A nanobody against the Pedobacter tail-completion protein

The nanobody covered a largely β-stranded surface of the Pedobacter tail-completion protein, where exposed aromatic and aliphatic side chains lay among charged and polar ones, with a helix near the N-terminus at one side.

Target sequence: MGTTTALSAQESIFNRLIAADVINTSSLTGGIFKNRRPKDSLKEDIVVRVFIMNAEQVQEGVINVNIHVPNLNLTNDSTQPDEDRLIRITDIVVSALKDYRGYDYWFTIKVPGMPYPDDNNWFSNIQVEFTTLLK

Starting nanobody: QVQLVESGGGLVQAGGSLRLSCAASGIDVDDYDMGWYRQAPGKERELVAGISDDVNMTYYADSVKGRFTISRDNAKNTVYLQMNSLKPEDTAVYYCAAAGWDDVEYKYWGQGTQVTVSS

Modelled complex:
């Protein structure tokens, strides 16, 4: 009988990124966080947060892995994305998660990175669908 | 007290369009992850579309990508689901749901609105 929850799936993805040493491999200036990154962070941060689909016997859900990178500091324009950093860190994260399967889960990358603006930074959104393997 | 009220469901011919609304009270929709779920008779409830609380990230089931659009109007405290190119397979009761940024489950659900797509 499965006891899998969306929180356990989120934890599995978070722990996978730690075990894959994403921080050092990408030279991330910040950290990997569950749910929220530090307020007003000016660093490169990765946020792992479940998008909740919950009913008690949830068979599927989505884990967001959001890669935040500060805007470029261009002359007279501080709104532009640092595309090189976004692409590089995204590739590293996708590689760490590709075909990863925990004991209780099947994970599939549904969105392998889509950039969005967020005030003083842009983030690349990776969406990881999970399906429980236990009942 | 939190309340989510869906409206806009009904009977429509295949290929048609409907717009569902989820009016919220007791919460601000921009502080919550909001989602549209559907459940057909004898089937499990499934996510159709979702929108995150902090950056308006959107999520779509594969079966509806390109046809459905979720949006949020903070001034009206309402979340919408625009459903285009409807198919008989879209027939279901559609539910609006909300979860806070630090919650790991949807705490608030609407009572649902029926969408029926005829051939």
């Amino acid at each position: 009988m499965g006891t899998t929850t969306a929180l356990s799936a989120q934890e599995s993805i978070f722990n996978r990124l730690i075990a894959a040493d994403v921080i050092n491999t990408s030279s991330l200036t910040g950290g990997i966080f569950k749910n929220r990154r530090p307020k007003d962070s000016l660093k490169e941060d990765i946020v792992v947060r479940v998008f909740i689909m919950n009913a008690e016997q949830v068979q599927e859900g989505v884990i967001n892995v959001n890669i935040h990178v500060p805007n470029l500091n261009l002359t007279n324009d501080s709104t532009q994305p640092d595309e090189d950093r976004l692409i590089r860190i995204t590739d590293i994260v996708v590689s760490a998660l590709k075909d990863y399967r925990g004991y209780d889960y099947w994970f599939t990358i549904k969105v392998p990175g889509m950039p969005y603006p967020d005030d003083n930074n842009w983030f690349s959104n990776i969406q990881v669908e999970f399906t429980t393997l236990l009942k | 007290q939190v309340q989510l009220v869906e409206s806009g469901g009904g009977l429509v011919q295949a290929g048609g369009s409907l717009r569902l609304s989820c009016a919220a009270s007791g919460i601000d929709v921009d502080d919550y992850d909001m989602g549209w779920y559907r459940q057909a008779p004898g089937k499990e409830r499934e996510l159709v579309a979702g929108i995150s609380d902090d950056v308006n990230m959107t999520y779509y089931a594969d079966s509806v990508k390109g046809r459905f659009t979720i949006s949020r109007d903070n001034a009206k405290n309402t979340v919408y689901l625009q459903m285009n190119s409807l198919k008989p397979e879209d027939t279901a009761v559609y539910y609006c749901a909300a979860a806070g940024w630090d919650d790991v489950e949807y705490k608030y659900w609407g009572q649902g609105t029926q969408v029926t797509v005829s051939s």

Numbering ran sequentially along each chain and followed no antibody scheme. At the outset, binder D33 and D53 formed salt bridges with target R49, while framework residues Y37 and L47 lay against the target strand spanning F51 to M53. CDR2 covered target Y116 and F123, and CDR3 reached target L7 and R36. All structures and binding effects described here were estimated by computation and would have to be confirmed by experiment. Each step was compared with the reference, the best design up to that point.

1. The CDR3 swap A99Q left the modelled interface about level. Alanine had no stable partner, whereas glutamine hydrogen-bonded to the backbone of target V50. The pose shifted, however, and binder Y106 lost target I52, which may have offset the new bond. The starting design remained the reference.

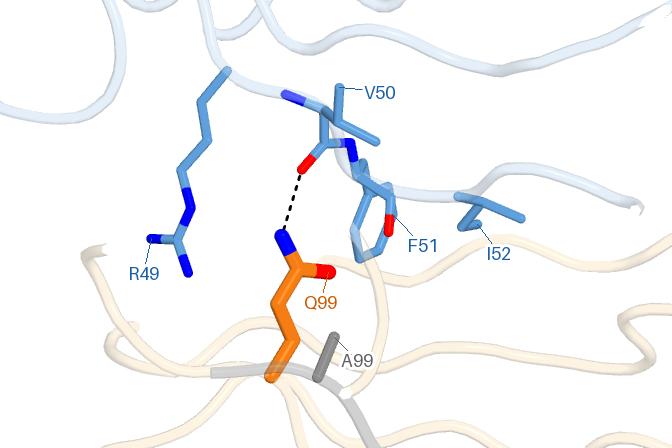
A99Q beside target R49, V50, F51 and I52, with the old side chain in gray, the new one in orange and target residues in blue. Here and below, any dashes link polar atoms that lie close in one sampled model; some don't hold up in repeat predictions, and the text doesn't count them.

2. With M57V in CDR2, the modelled interface improved. Both side chains rested on target Y116, F123 and N125, so the contacts alone did not explain the gain. Compact, branched valine may have covered this aromatic patch at a lower cost in flexibility than methionine. The swap was carried forward.

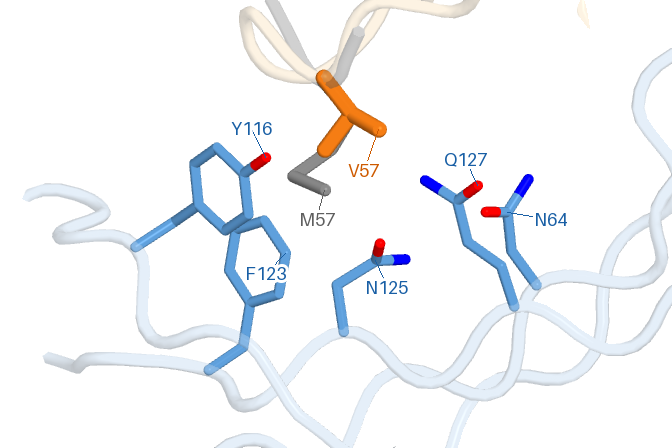
M57V with target Y116, F123 and N125.

3. G50L in CDR2 made no appreciable difference. Leucine packed against target F51, which glycine had only grazed, and binder V104 picked up target V50. The added nonpolar contact brought no predicted advantage, and glycine was retained.

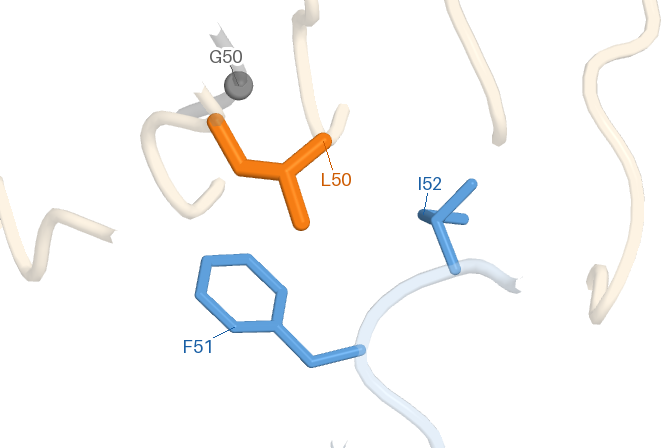
G50L next to target F51 and I52.

4. When G50W and I51T were combined in CDR2, the modelled interface deteriorated sharply. Both original residues had made glancing contact with target F51, and the variant could not be placed reliably on the target. Tryptophan may have been too bulky, or threonine may have weakened the nanobody's own packing; the discarded pair did not separate these possibilities.

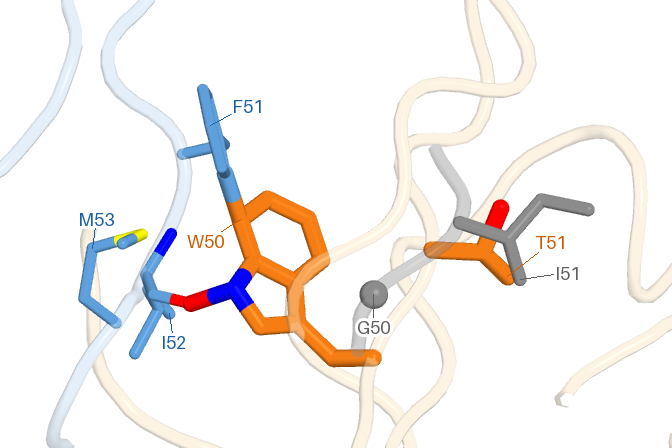
G50W and I51T near target F51, I52 and M53.

5. A99Q was tried again, now alongside V57, and the modelled interface improved. Unlike alanine, glutamine reached target M53, though only lightly. Elsewhere, binder Y59 gained a hydrogen bond to target E129, binder W101 left target R36 for V50 and the F51 backbone, and binder V104 lost target L7. The benefit thus appeared indirect and dependent on the surrounding sequence. This variant became the reference.

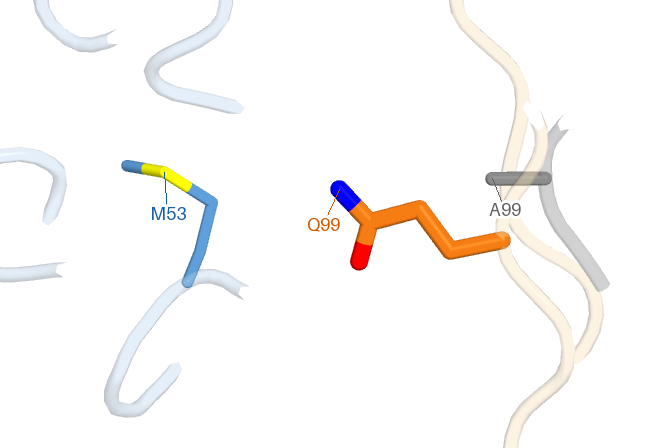
A99Q with target M53.

6. The CDR2 pair G50Q and V57G caused a severe deterioration of the modelled interface and was dropped. No dependable binding arrangement emerged. Glycine removed the side chain that had covered target Y116, F123 and N125, while glutamine introduced a polar group where G50 had skirted nonpolar target F51 and I52. Either could have been responsible.

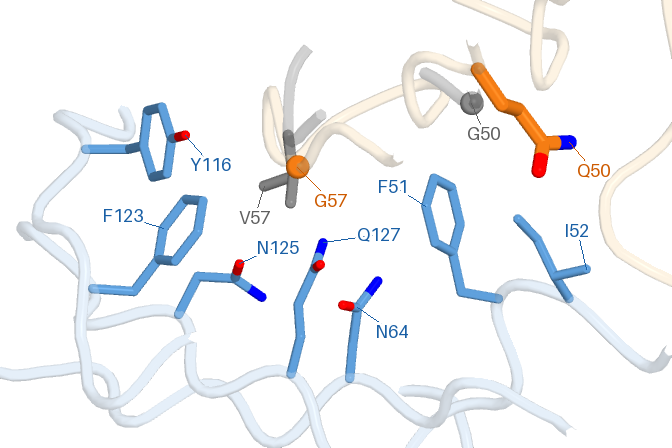
G50Q and V57G with target F51, I52, Y116, F123 and N125.

7. After D33E in CDR1, the modelled interface was neither better nor worse. The longer acid preserved the salt bridge to target R49 and the packing against F51. As the pose shifted, binder Y37 gained target I52, but binder Y59 lost both I52 and its bond to E129, among other exchanges that seemed to cancel. Aspartate stayed.

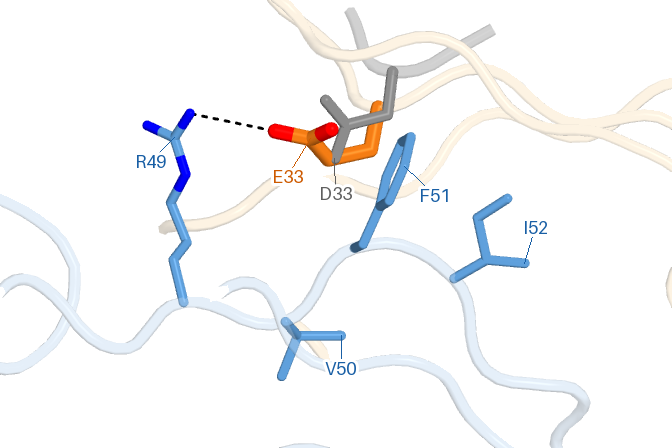
D33E beside target R49 and F51.

8. V104P in CDR3 improved the modelled interface and was adopted. Valine had no persistent contact in the reference, whereas proline settled against target L7 and V50. Its nonpolar ring suited these aliphatic partners and may also have stiffened the loop. Binder Q99 gained a hydrogen bond to the target F51 backbone, although binder K65 came close to the similarly charged target K110.

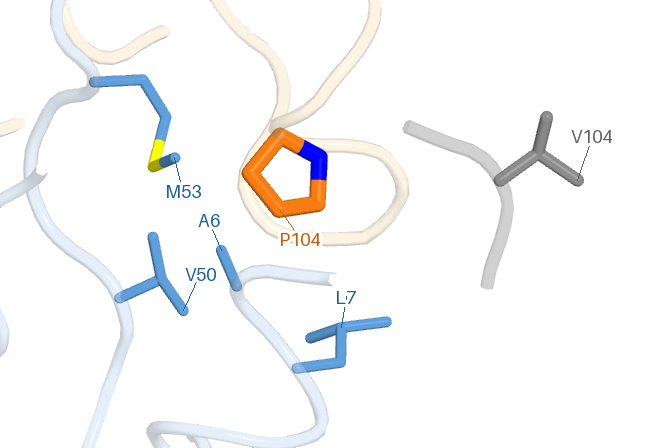
V104P near target L7 and V50, with the old binder superimposed on the new pose.

9. D53E in CDR2 and W101V in CDR3 were introduced together, and the modelled interface improved. Glutamate gave up aspartate's salt bridge to target R49, while valine packed against R49 in place of tryptophan's contact with target N35. Binder Q99 gained packing against target M53, and the two lysines moved apart. The lost bridge was perhaps affordable because binder D33 and D54 both paired with R49. Both swaps entered the reference, and neither could be credited alone.

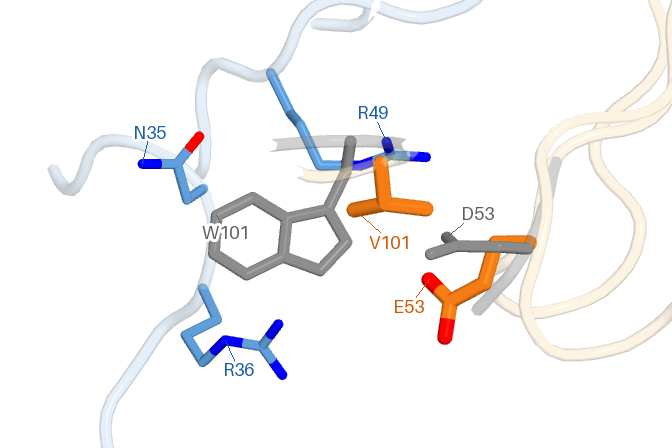
D53E and W101V with target N35, R36 and R49.

10. D54Y in CDR2 left the modelled interface much as it was. Tyrosine exchanged the salt bridge with target R49 for packing against H68 and F123 and a hydrogen bond to D118. Binder E53 took over the pairing with R49, suggesting that neighboring acids could substitute for one another, while binder D33 lost target F51. The swap was not kept.

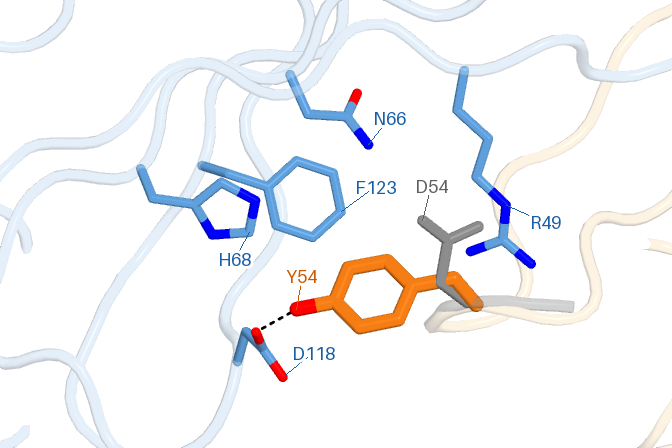
D54Y among target R49, H68, D118 and F123.

11. With V57F, the modelled interface deteriorated greatly. Phenylalanine kept valine's partners, target Y116 and F123, and added N64 and N125. However, binder Y59 lost target K110, and binder Q99 no longer packed against target M53. The large ring may have disturbed the fit elsewhere, and valine was retained.

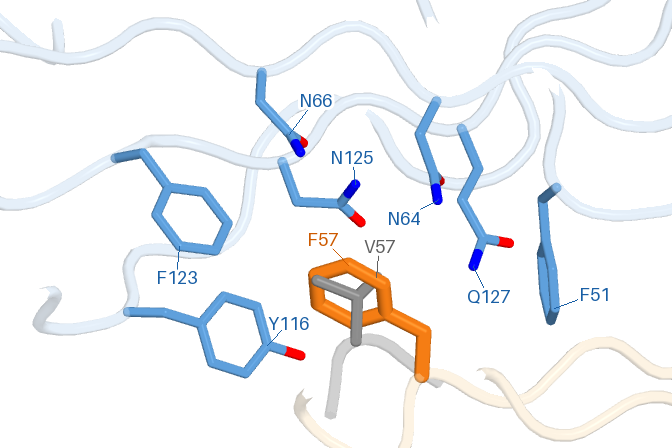
V57F with target N64, Y116, F123 and N125.

12. Combining Q99F and P104A in CDR3 made the modelled interface far worse, and the reference stood. Phenylalanine still touched target I52 but lost glutamine's packing against M53 and its hydrogen bonds to the F51 and M53 backbone. Alanine kept proline's contacts with target L7 and V50. Loss of the amide was a plausible cause, though a more flexible loop could also have contributed.

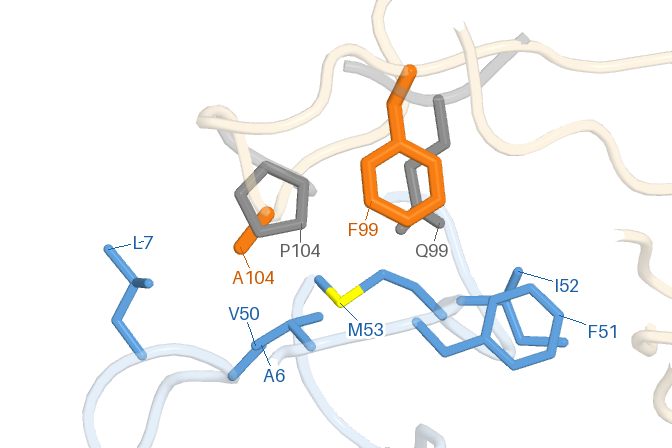
Q99F and P104A with target L7, V50, F51, I52 and M53.

13. T58I in CDR2 and P104F in CDR3 together produced a large deterioration in the modelled interface. Binder residue 58 kept its hydrogen bond to target Q127, which ran through the backbone. Phenylalanine added target T3 and A6 to proline's partners, but binder Q99 lost its packing against target I52 and M53. The bulky ring may have displaced CDR3, although its effect was not isolated. Neither swap was retained.

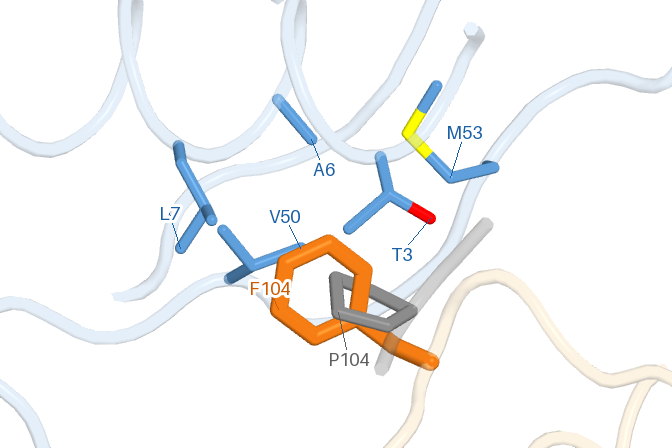
P104F beside target T3, A6, L7 and V50.

14. The modelled interface held steady after Y59F in CDR2. The ring stayed against target F51 and V62 but lost I52, K110 and the hydrogen bond to E129, while binder E105 gained target T4 and M53. The hydroxyl therefore seemed dispensable, though tyrosine remained in the reference.

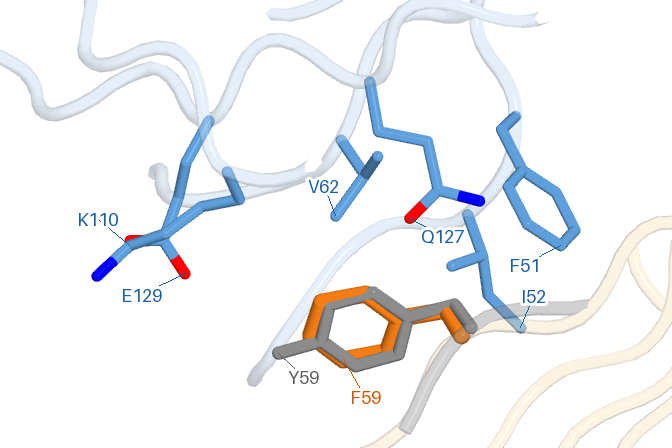
Y59F with target F51, V62, K110 and E129.

15. V57I caused the modelled interface to deteriorate and was set aside. Isoleucine kept target Y116 and F123 and added N125, so no lost contact accounted for the result. Taken with methionine and phenylalanine, it suggested that this site disfavored side chains larger than valine, even by one carbon.

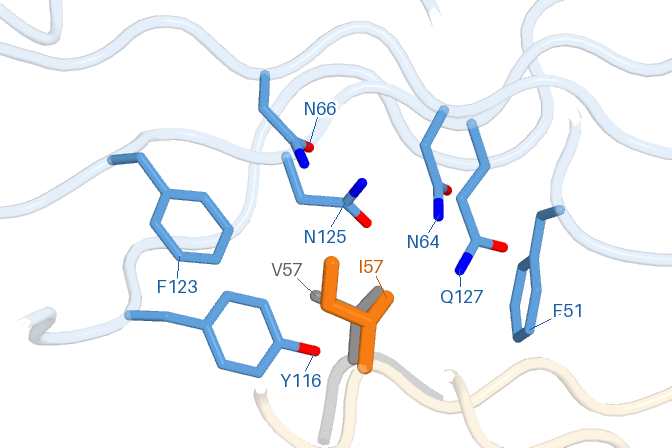
V57I near target Y116, F123 and N125.

16. Following P104Y, the modelled interface deteriorated. Tyrosine maintained contact with target L7 and V50 and hydrogen-bonded to N35, but packing was lost between binder Y37 and target A55 and between binder Q99 and target M53. The new bond apparently did not compensate, and proline was kept.

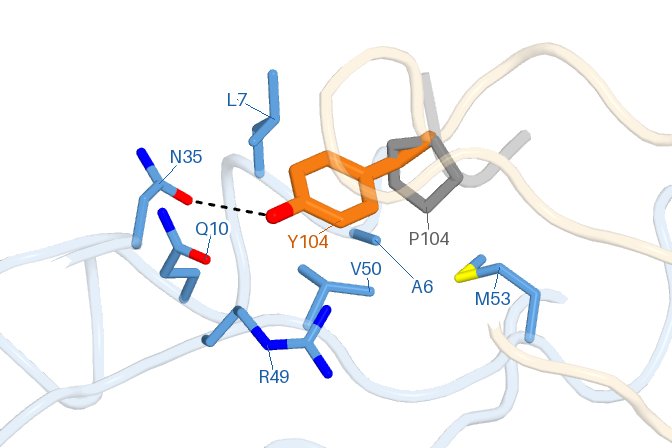
P104Y with target L7, N35 and V50.

17. P104V restored the starting residue, and the modelled interface deteriorated steeply. Valine held target V50 but lost L7, and binder Q99 lost its packing against target I52 and M53 along with its bond to the M53 backbone. This single swap, which was rejected, supported the inference that proline helped to position Q99 by shaping the loop.

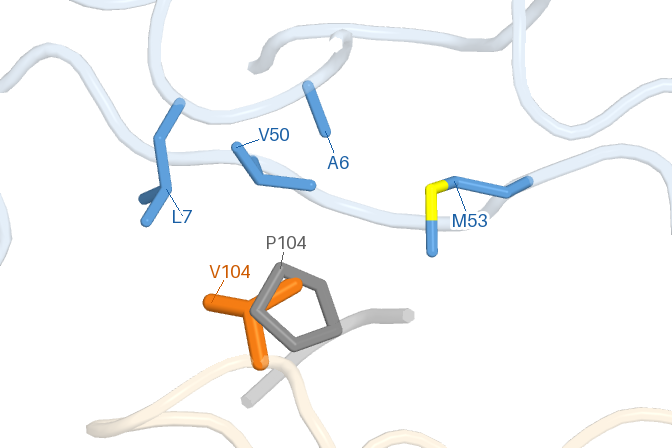
P104V beside target L7, V50 and M53.

18. The CDR1 swap M34K worsened the modelled interface and was not adopted. Both residues made only marginal contact with target I52, so the contacts offered no explanation. This position usually points into the nanobody core, where a charged lysine would probably be poorly accommodated.

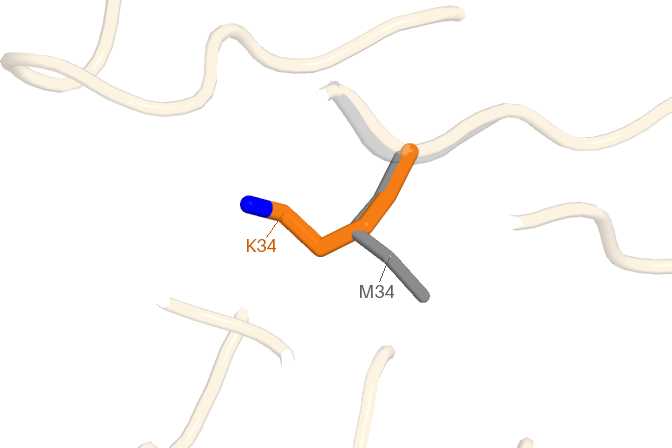
M34K, with no target residue near enough to be drawn.

The best design was the reference established in step 9, which carried D53E, M57V, A99Q, W101V and V104P. Its modelled interface was much improved over the start and was predicted with confidence.

Final nanobody: QVQLVESGGGLVQAGGSLRLSCAASGIDVDDYDMGWYRQAPGKERELVAGISEDVNVTYYADSVKGRFTISRDNAKNTVYLQMNSLKPEDTAVYYCAAQGVDDPEYKYWGQGTQVTVSS

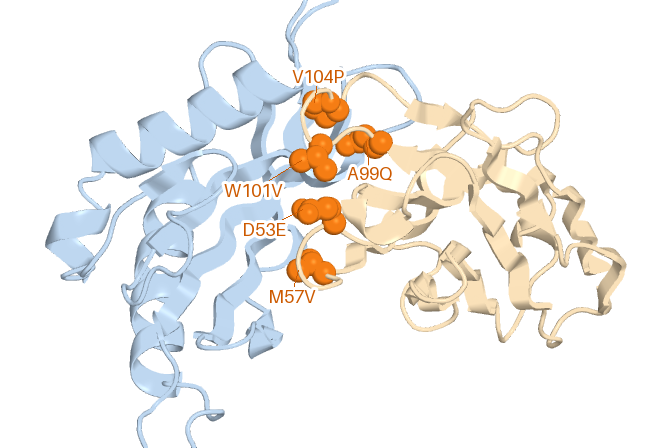
The whole final complex, with the target in pale blue, the binder in pale orange and side chains that differ from the start as orange spheres.

Overall, the predictions favored a binder that engaged both the backbone and the side chains of the target strand from R49 to M53. In CDR3, this meant glutamine at 99 to hydrogen-bond to that backbone and proline at 104 against target L7 and V50. In CDR2, it meant compact valine at 57 against target Y116 and F123, with either tyrosine or phenylalanine at 59 over target F51 and V62. Target R49 was met by an acid at binder position 33, another at 53 or 54, and valine at 101, while framework Y37, L47 and D62 supplied contacts that were never varied. The predictions disfavored larger side chains at binder position 57, replacement of P104 and lysine at 34. Tryptophan or glutamine at 50, glycine at 57 and phenylalanine at 99 also warranted caution, although each was tested only in a pair. Extra contacts from larger residues generally brought no predicted benefit, particularly when Q99 lost part of its hold on the strand.